Designing a minibinder against Hfq

The chemical problem at this site on Hfq, an RNA-binding protein from Nitrosomonadaceae, was one of mixed surfaces. A helix, several strands and their flanking loops placed greasy side chains close to charged and polar groups, and a binder had to cover the former without stranding the latter.

Target sequence: MDNKKRCLQDLFLTALQEEGIPTLIYLINGIKLQGKIDSFDQETVLLKNSVTQMVYKHSISTVVPTRDFTVPL

Starting binder, a helical protein of 91 residues: SSSSSSEMNAVILANMAISIIREKDPEKRERKAKKLRTILEEYDVSEEAKRVFLGFLEEGGSSSPRELVDKLKSEFGYSDIFNRVLDALLQ

This is the structural model for those sequences.
Amino acid sequence: MDNKKRCLQDLFLTALQEEGIPTLIYLINGIKLQGKIDSFDQETVLLKNSVTQMVYKHSISTVVPTRDFTVPL
Amino acid sequence: SSSSSSEMNAVILANMAISIIREKDPEKRERKAKKLRTILEEYDVSEEAKRVFLGFLEEGGSSSPRELVDKLKSEFGYSDIFNRVLDALLQ
């Protein structure tokens, strides 16, 4: 199956988590959360700062690193 | 698969492209450009995103970050959050 594409969002989240990159999560309601990606699955992201927050992916607009970083390939 | 997923992918790609623009080491810059090309060809990005970012690479990645952000806003700018994030990448 030559048209099965890999998931860019999973690649990005994995890289942020593995490299411990300080990250901003923008929610669809305009709230901005800051922390590091602790883990994630198909439906949720765990974001850690002084506490750990579970964030549903369907509530996320975008995820942005707060410093320069390049996904590994 | 929705427009919000398309906006998130566009921001991911924009972050990579700006990292290329700002990279001064020619060898690192070339490696970053190769990574972006691989992502555009092998990952779940839209045809619109492929067109924009392959064009960026064909131009040698010589666009300014501002020019790239302006192009993305015209192609993908449907939400205030998307546009605010793109502006933040210029910092």

All structures and binding outcomes here were computed, and none was measured. Each design was made from the working design, the best one up to that point, and compared with it.

1. The first design combined N to G at position 9, I to L at position 39 and E to I at position 41, and was predicted to bind far worse. Binder N9 had hydrogen-bonded to target Q9, I39 had rested against target L8, L11 and L73, and the backbone of E41 had bonded to target K5. No reliable complex emerged. Glycine may have weakened the first helix, but the substitutions could not be separated.

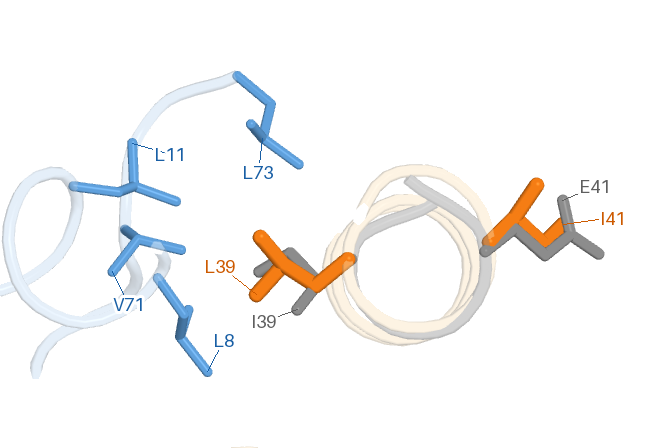
I to L at position 39 and E to I at position 41, overlaid on the earlier pose near target L8, L11 and L73, with old side chains gray, new ones orange and target residues blue. Each close-up shows one of several predicted models, with close polar atoms joined by dashes; the text counts only contacts that most of the models share.

2. Applied together, N to D at position 9, K to E at position 35 and R to E at position 84 were predicted to be highly detrimental. Binder D9 kept the asparagine's contacts, and E84 formed a salt bridge with target K32. E35 still touched target L73, but lacked the lysine's packing on T70 and its hydrogen bond to the V71 backbone. A carboxylate cannot donate that bond, which may have contributed.

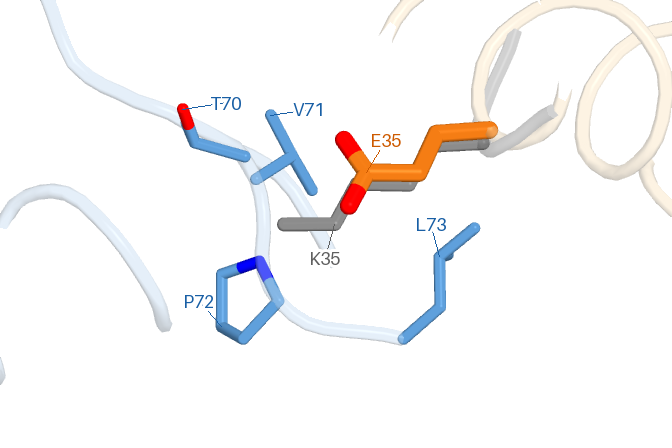
K to E at position 35, with target T70, V71 and L73.

3. For M to A at position 8, M to A at position 16 and E to H at position 41, the bottom line was much poorer predicted binding. Binder M8 had lain against target Q9 and V63, and M16 against V71, whereas the alanines hardly reached the target. H41 preserved the backbone bond to target K5, so lost packing seemed the likelier cause.

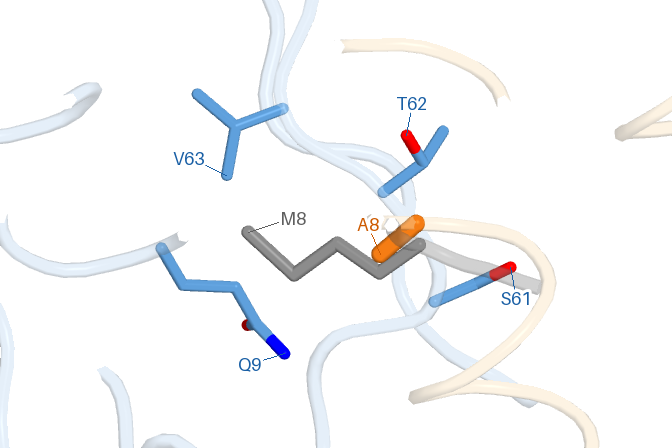
M to A at position 8, with target Q9, S61, T62 and V63.

4. The effect of M to F at position 16, K to A at position 35 and Y to D at position 43 was a large reduction in predicted binding. The complex could not be modelled with confidence. Binder M16 and K35 had engaged the target loop around V71, while Y43 had covered target R6, C7, L8 and L11. Exchanging that ring for a small charged group was one plausible source of harm.

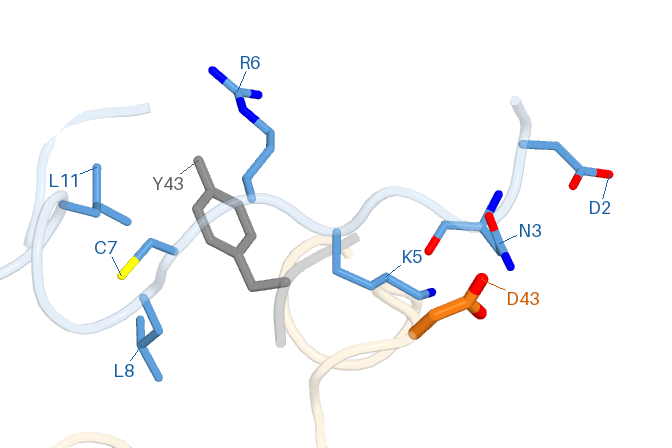
Y to D at position 43, overlaid on the earlier pose near target R6, C7, L8 and L11.

5. With N to D at position 9, G to A at position 61 and I to V at position 81, predicted binding was diminished. Binder D9 retained its contacts, and position 61 made no consistent contact either way. The shorter V81 held target Y26 but lost I28. Elsewhere, backbone bonds to target K5 and R6 disappeared, a change the substituted residues' contacts did not explain.

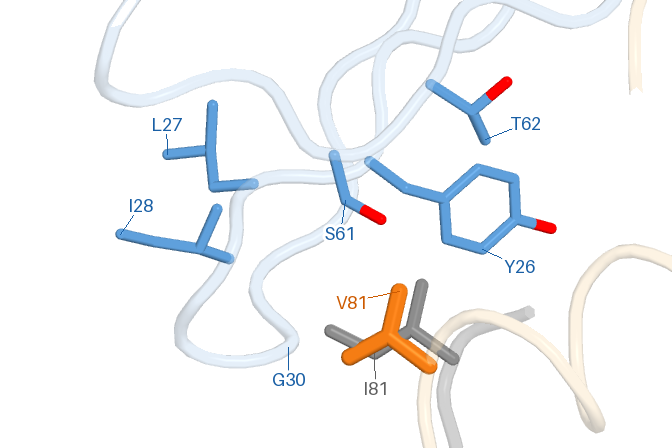
I to V at position 81, with target Y26 and I28.

6. After K to E at position 35, E to Q at position 41 and R to M at position 84, the modelled interface was much less stable. Binder K35 had gripped target T70, V71 and L73, E41 had bonded to K5 through its backbone, and R84 had only grazed G30. No dependable structure resulted. Glutamate at position 35 had now featured in two poor designs, though never alone.

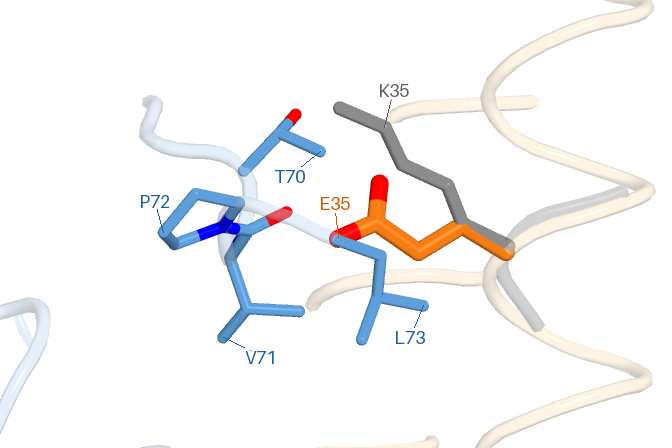
K to E at position 35, overlaid on the earlier pose near target T70, V71 and L73.

7. The combination of M to F at position 8, I to V at position 12 and Y to N at position 43 was predicted to be far worse, and its placement was uncertain. Binder M8 had met target Q9 and V63, and both I12 and Y43 had packed against target L8. Shrinking those two while stiffening position 8 probably spoiled the fit around the target helix.

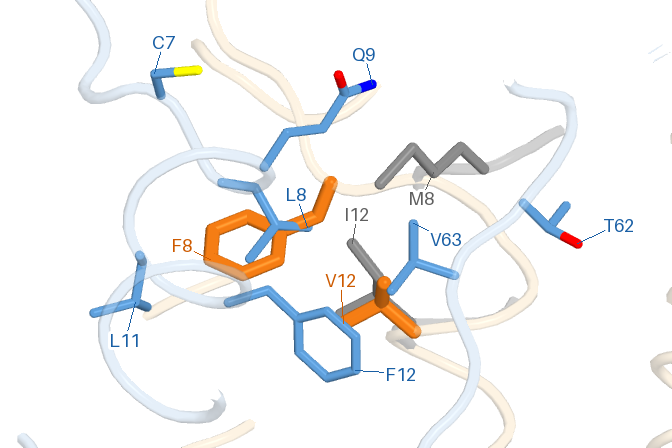
M to F at position 8 and I to V at position 12, overlaid on the earlier pose near target L8, Q9, F12 and V63.

8. Substituting L to M at position 13, T to Y at position 38 and V to Y at position 85 was predicted to harm binding severely. Binder M13 only brushed target L8, where the leucine had packed. Y38 traded packing on target L73 for a hydrogen bond to R6, and Y85 kept target V64 but lost Y26 and T62. The tyrosines may have been too large to sit where the smaller residues had.

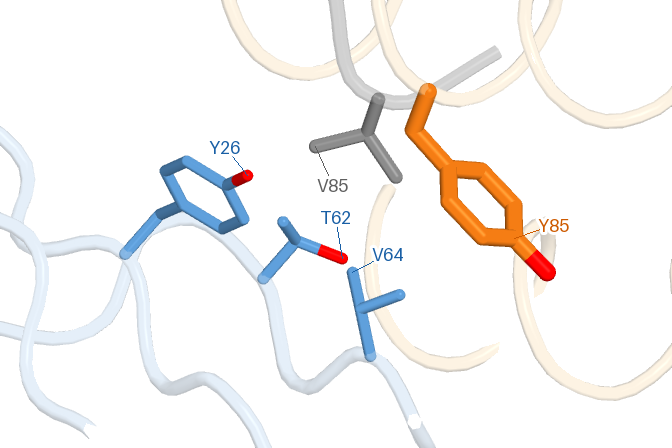
V to Y at position 85, with target Y26, T62 and V64.

9. S to A at position 5, I to L at position 12 and E to Q at position 42 added up to much poorer predicted binding, with no trustworthy pose. Alanine removed the hydroxyl with which binder S5 could bond to target Q9, and leucine reshaped the side chain facing target L8, Q9 and F12. Binder E42 had paired backbones with target R6, which glutamine could in principle also do. The cause remained unresolved.

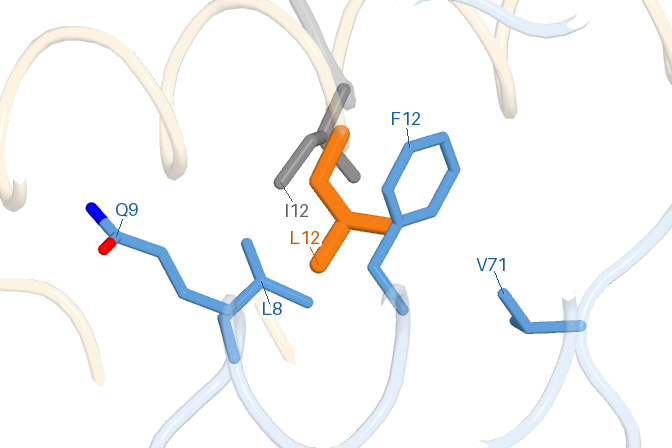
I to L at position 12, overlaid on the earlier pose near target L8, Q9 and F12.

10. The effect of K to S at position 35, I to V at position 81 and R to E at position 84 was an improvement in predicted binding, and all three were carried forward. Binder S35 kept only target L73, so the lysine's other contacts were evidently dispensable here. V81 packed against target Y26 and S61. E84 paired with target K32, plausibly a better match than arginine beside a lysine. V81 and E84 had each appeared in a poorer design, so neither could be credited alone.

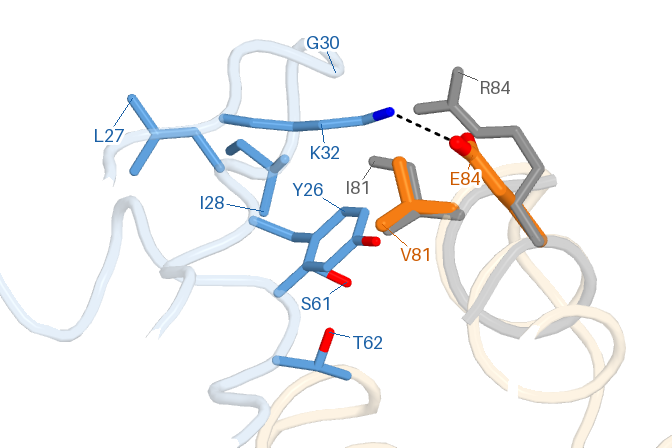
I to V at position 81 and R to E at position 84, with target Y26, K32 and S61.

11. With E to H at position 7, N to D at position 9 and N to F at position 15, predicted binding was enhanced, and this became the working design. Binder H7 lost the glutamate's marginal contacts, while D9 behaved like the asparagine. N15 had hydrogen-bonded to the backbone of target F69, whereas F15 lay against target F12, P65, D68 and F69. An aromatic ring in that largely nonpolar patch was the likeliest source of the gain, although it was not tested alone.

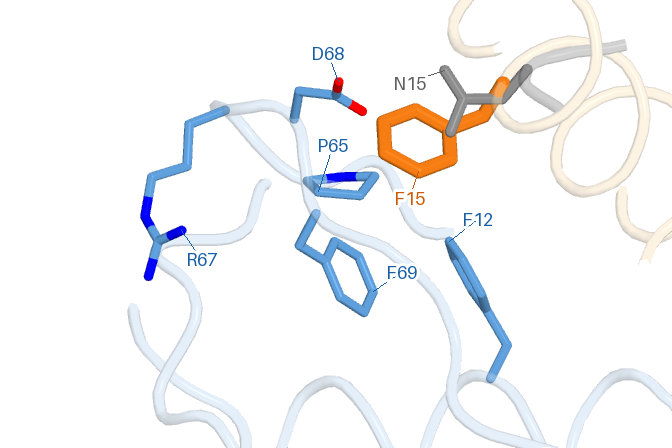
N to F at position 15, with target F12, P65, D68 and F69.

12. Following I to T at position 12, V to A at position 81 and A to P at position 88, the interface was predicted to be much less stable. Binder T12 kept target F12 but lost L8 and Q9, and the bonds from binder S5 to target Q9 also vanished. A81 no longer reached target Y26. Proline may additionally have distorted the binder's last helix.

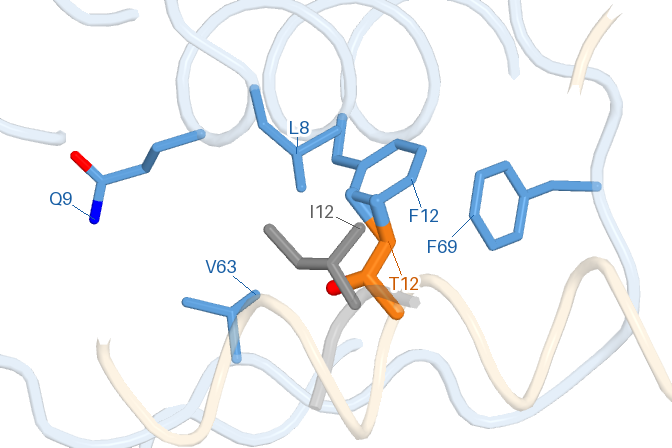
I to T at position 12, with target L8, Q9 and F12.

13. A design with F to D at position 15, S to H at position 19 and E to M at position 84 was predicted to bind far worse, and yielded no convincing complex. It removed the ring from the target F12 patch, the serine that bonded to target D68, and the charge paired with target K32. Binder D15 might also have repelled target D68.

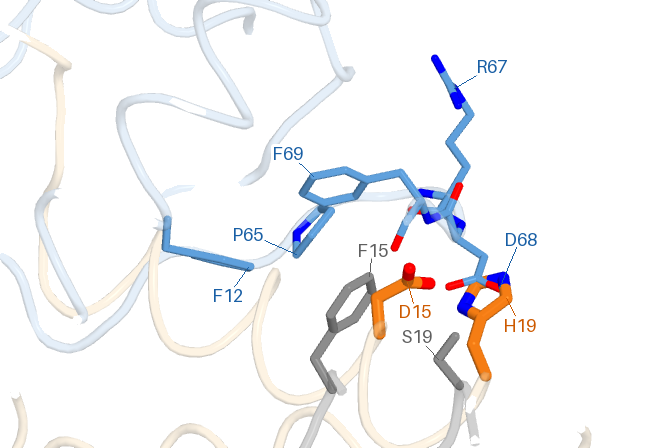
F to D at position 15 and S to H at position 19, overlaid on the earlier pose near target F12, D68 and F69.

14. Together, M to S at position 8, D to I at position 9 and V to N at position 81 were predicted to be strongly detrimental. Binder S8 replaced the methionine's packing with hydrogen bonds to the backbone of target S61 and V63. I9 packed against target L8, Q9 and F12 but could not hydrogen-bond to Q9, and binder S5 lost its bonds there too. N81 stayed on target Y26. The new contacts apparently did not repay those lost.

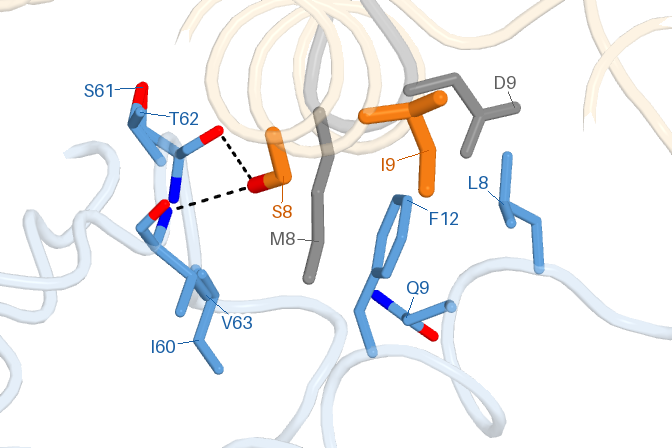
M to S at position 8 and D to I at position 9, with target L8, Q9, S61 and V63.

15. For V to S at position 85 alone, the verdict was improved predicted binding, and the serine was kept. Binder S85 gave up target V64, but still packed against Y26 and T62 and added a hydrogen bond to T62. Binder D44 also regained contacts with target C7 and L8. This substitution could take the credit itself, probably because a small hydroxyl suited the neighboring threonine.

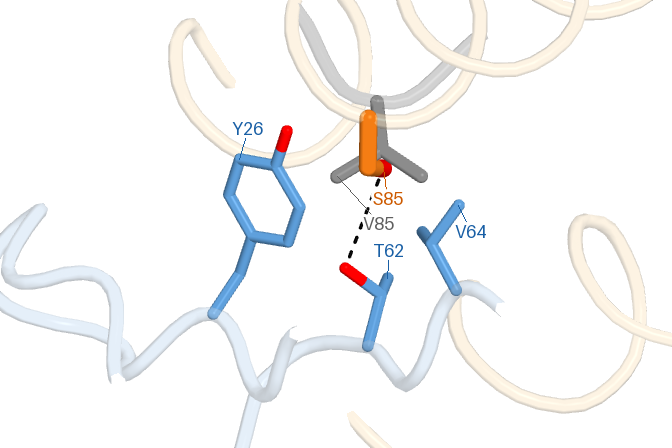
V to S at position 85, with target Y26, T62 and V64.

16. The predicted effect of S to G at position 4 was neutral, and the working design stayed as it was. Binder S4 had only skimmed target I28, I60 and S61, and glycine still skimmed S61. This peripheral side chain seemed to contribute little.

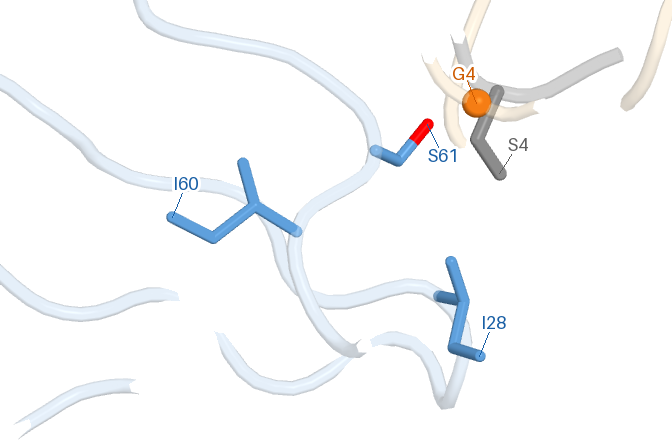
S to G at position 4, with target I28, I60 and S61.

17. With D to N at position 9, V to L at position 11 and T to I at position 38, predicted binding was essentially preserved, and none was adopted. Binder N9 kept target L8 but lost the bond to Q9. L11 added target V64 to the valine's contact with T62, and I38 met target L73 as the threonine had. Either these positions tolerated modest changes, or gains and losses cancelled.

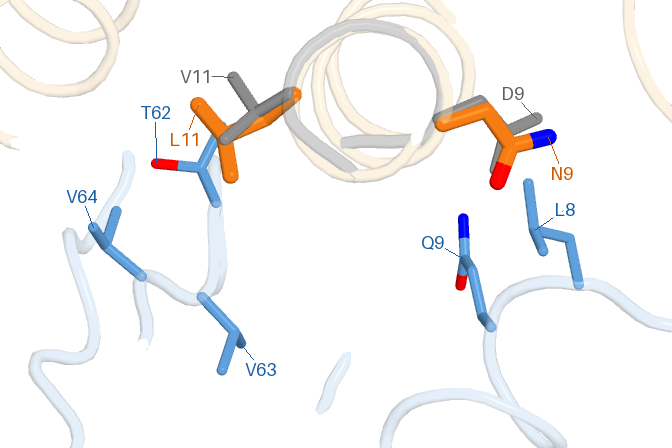
V to L at position 11 and D to N at position 9, with target L8, Q9, T62 and V64.

18. After S to N at position 85, the modelled interface was less stable, so the serine remained. Binder N85 still touched target T62, but hydrogen-bonded to S61 instead and lost Y26. Polarity alone was apparently insufficient, and the serine's size and bonding geometry probably mattered.

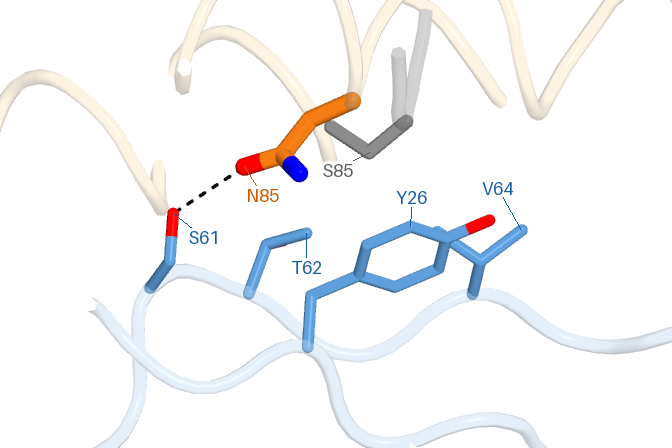
S to N at position 85, with target Y26, S61 and T62.

The best overall was design 15, which had a confidently modelled interface and was predicted to bind far better than the start. It carried H7, D9, F15, S35, V81, E84 and S85.

Final sequence: SSSSSSHMDAVILAFMAISIIREKDPEKRERKAKSLRTILEEYDVSEEAKRVFLGFLEEGGSSSPRELVDKLKSEFGYSDVFNESLDALLQ

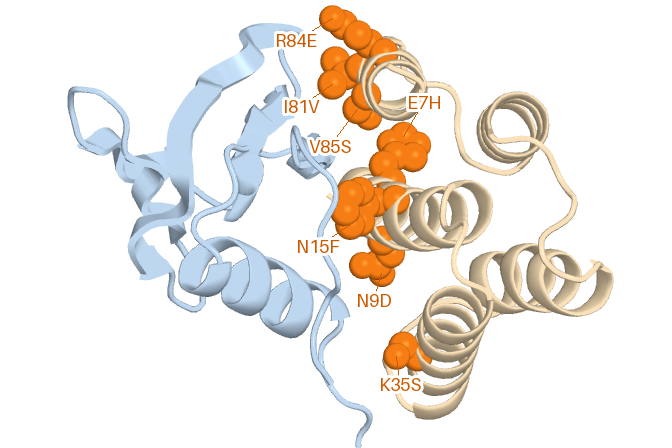
The whole final complex, with the target pale blue, the binder pale orange and side chains that differ from the start as orange spheres.

The predictions favored a nonpolar core around target L8, L11 and F12, supplied by binder I12, L13, I39 and Y43. Binder M8 reached target V63, M16 reached V71, and an aromatic residue at position 15 covered the patch between target F12, P65 and F69.

Around that core they favored short polar residues with specific partners: binder S5 and D9 for target Q9, S19 for target D68, E84 for target K32 and, best supported of all, S85 for target T62. Binder V81 rested on target Y26, small S35 sufficed beside target L73, and the backbone at binder positions 42 and 44 paired with target R6.

They disfavored designs that shrank the side chains at binder positions 8, 12, 16 or 43, placed acids at 15, 35 or 43, or put tyrosines at 38 and 85, although these all came from combined substitutions. The one isolated warning was asparagine in place of serine at position 85.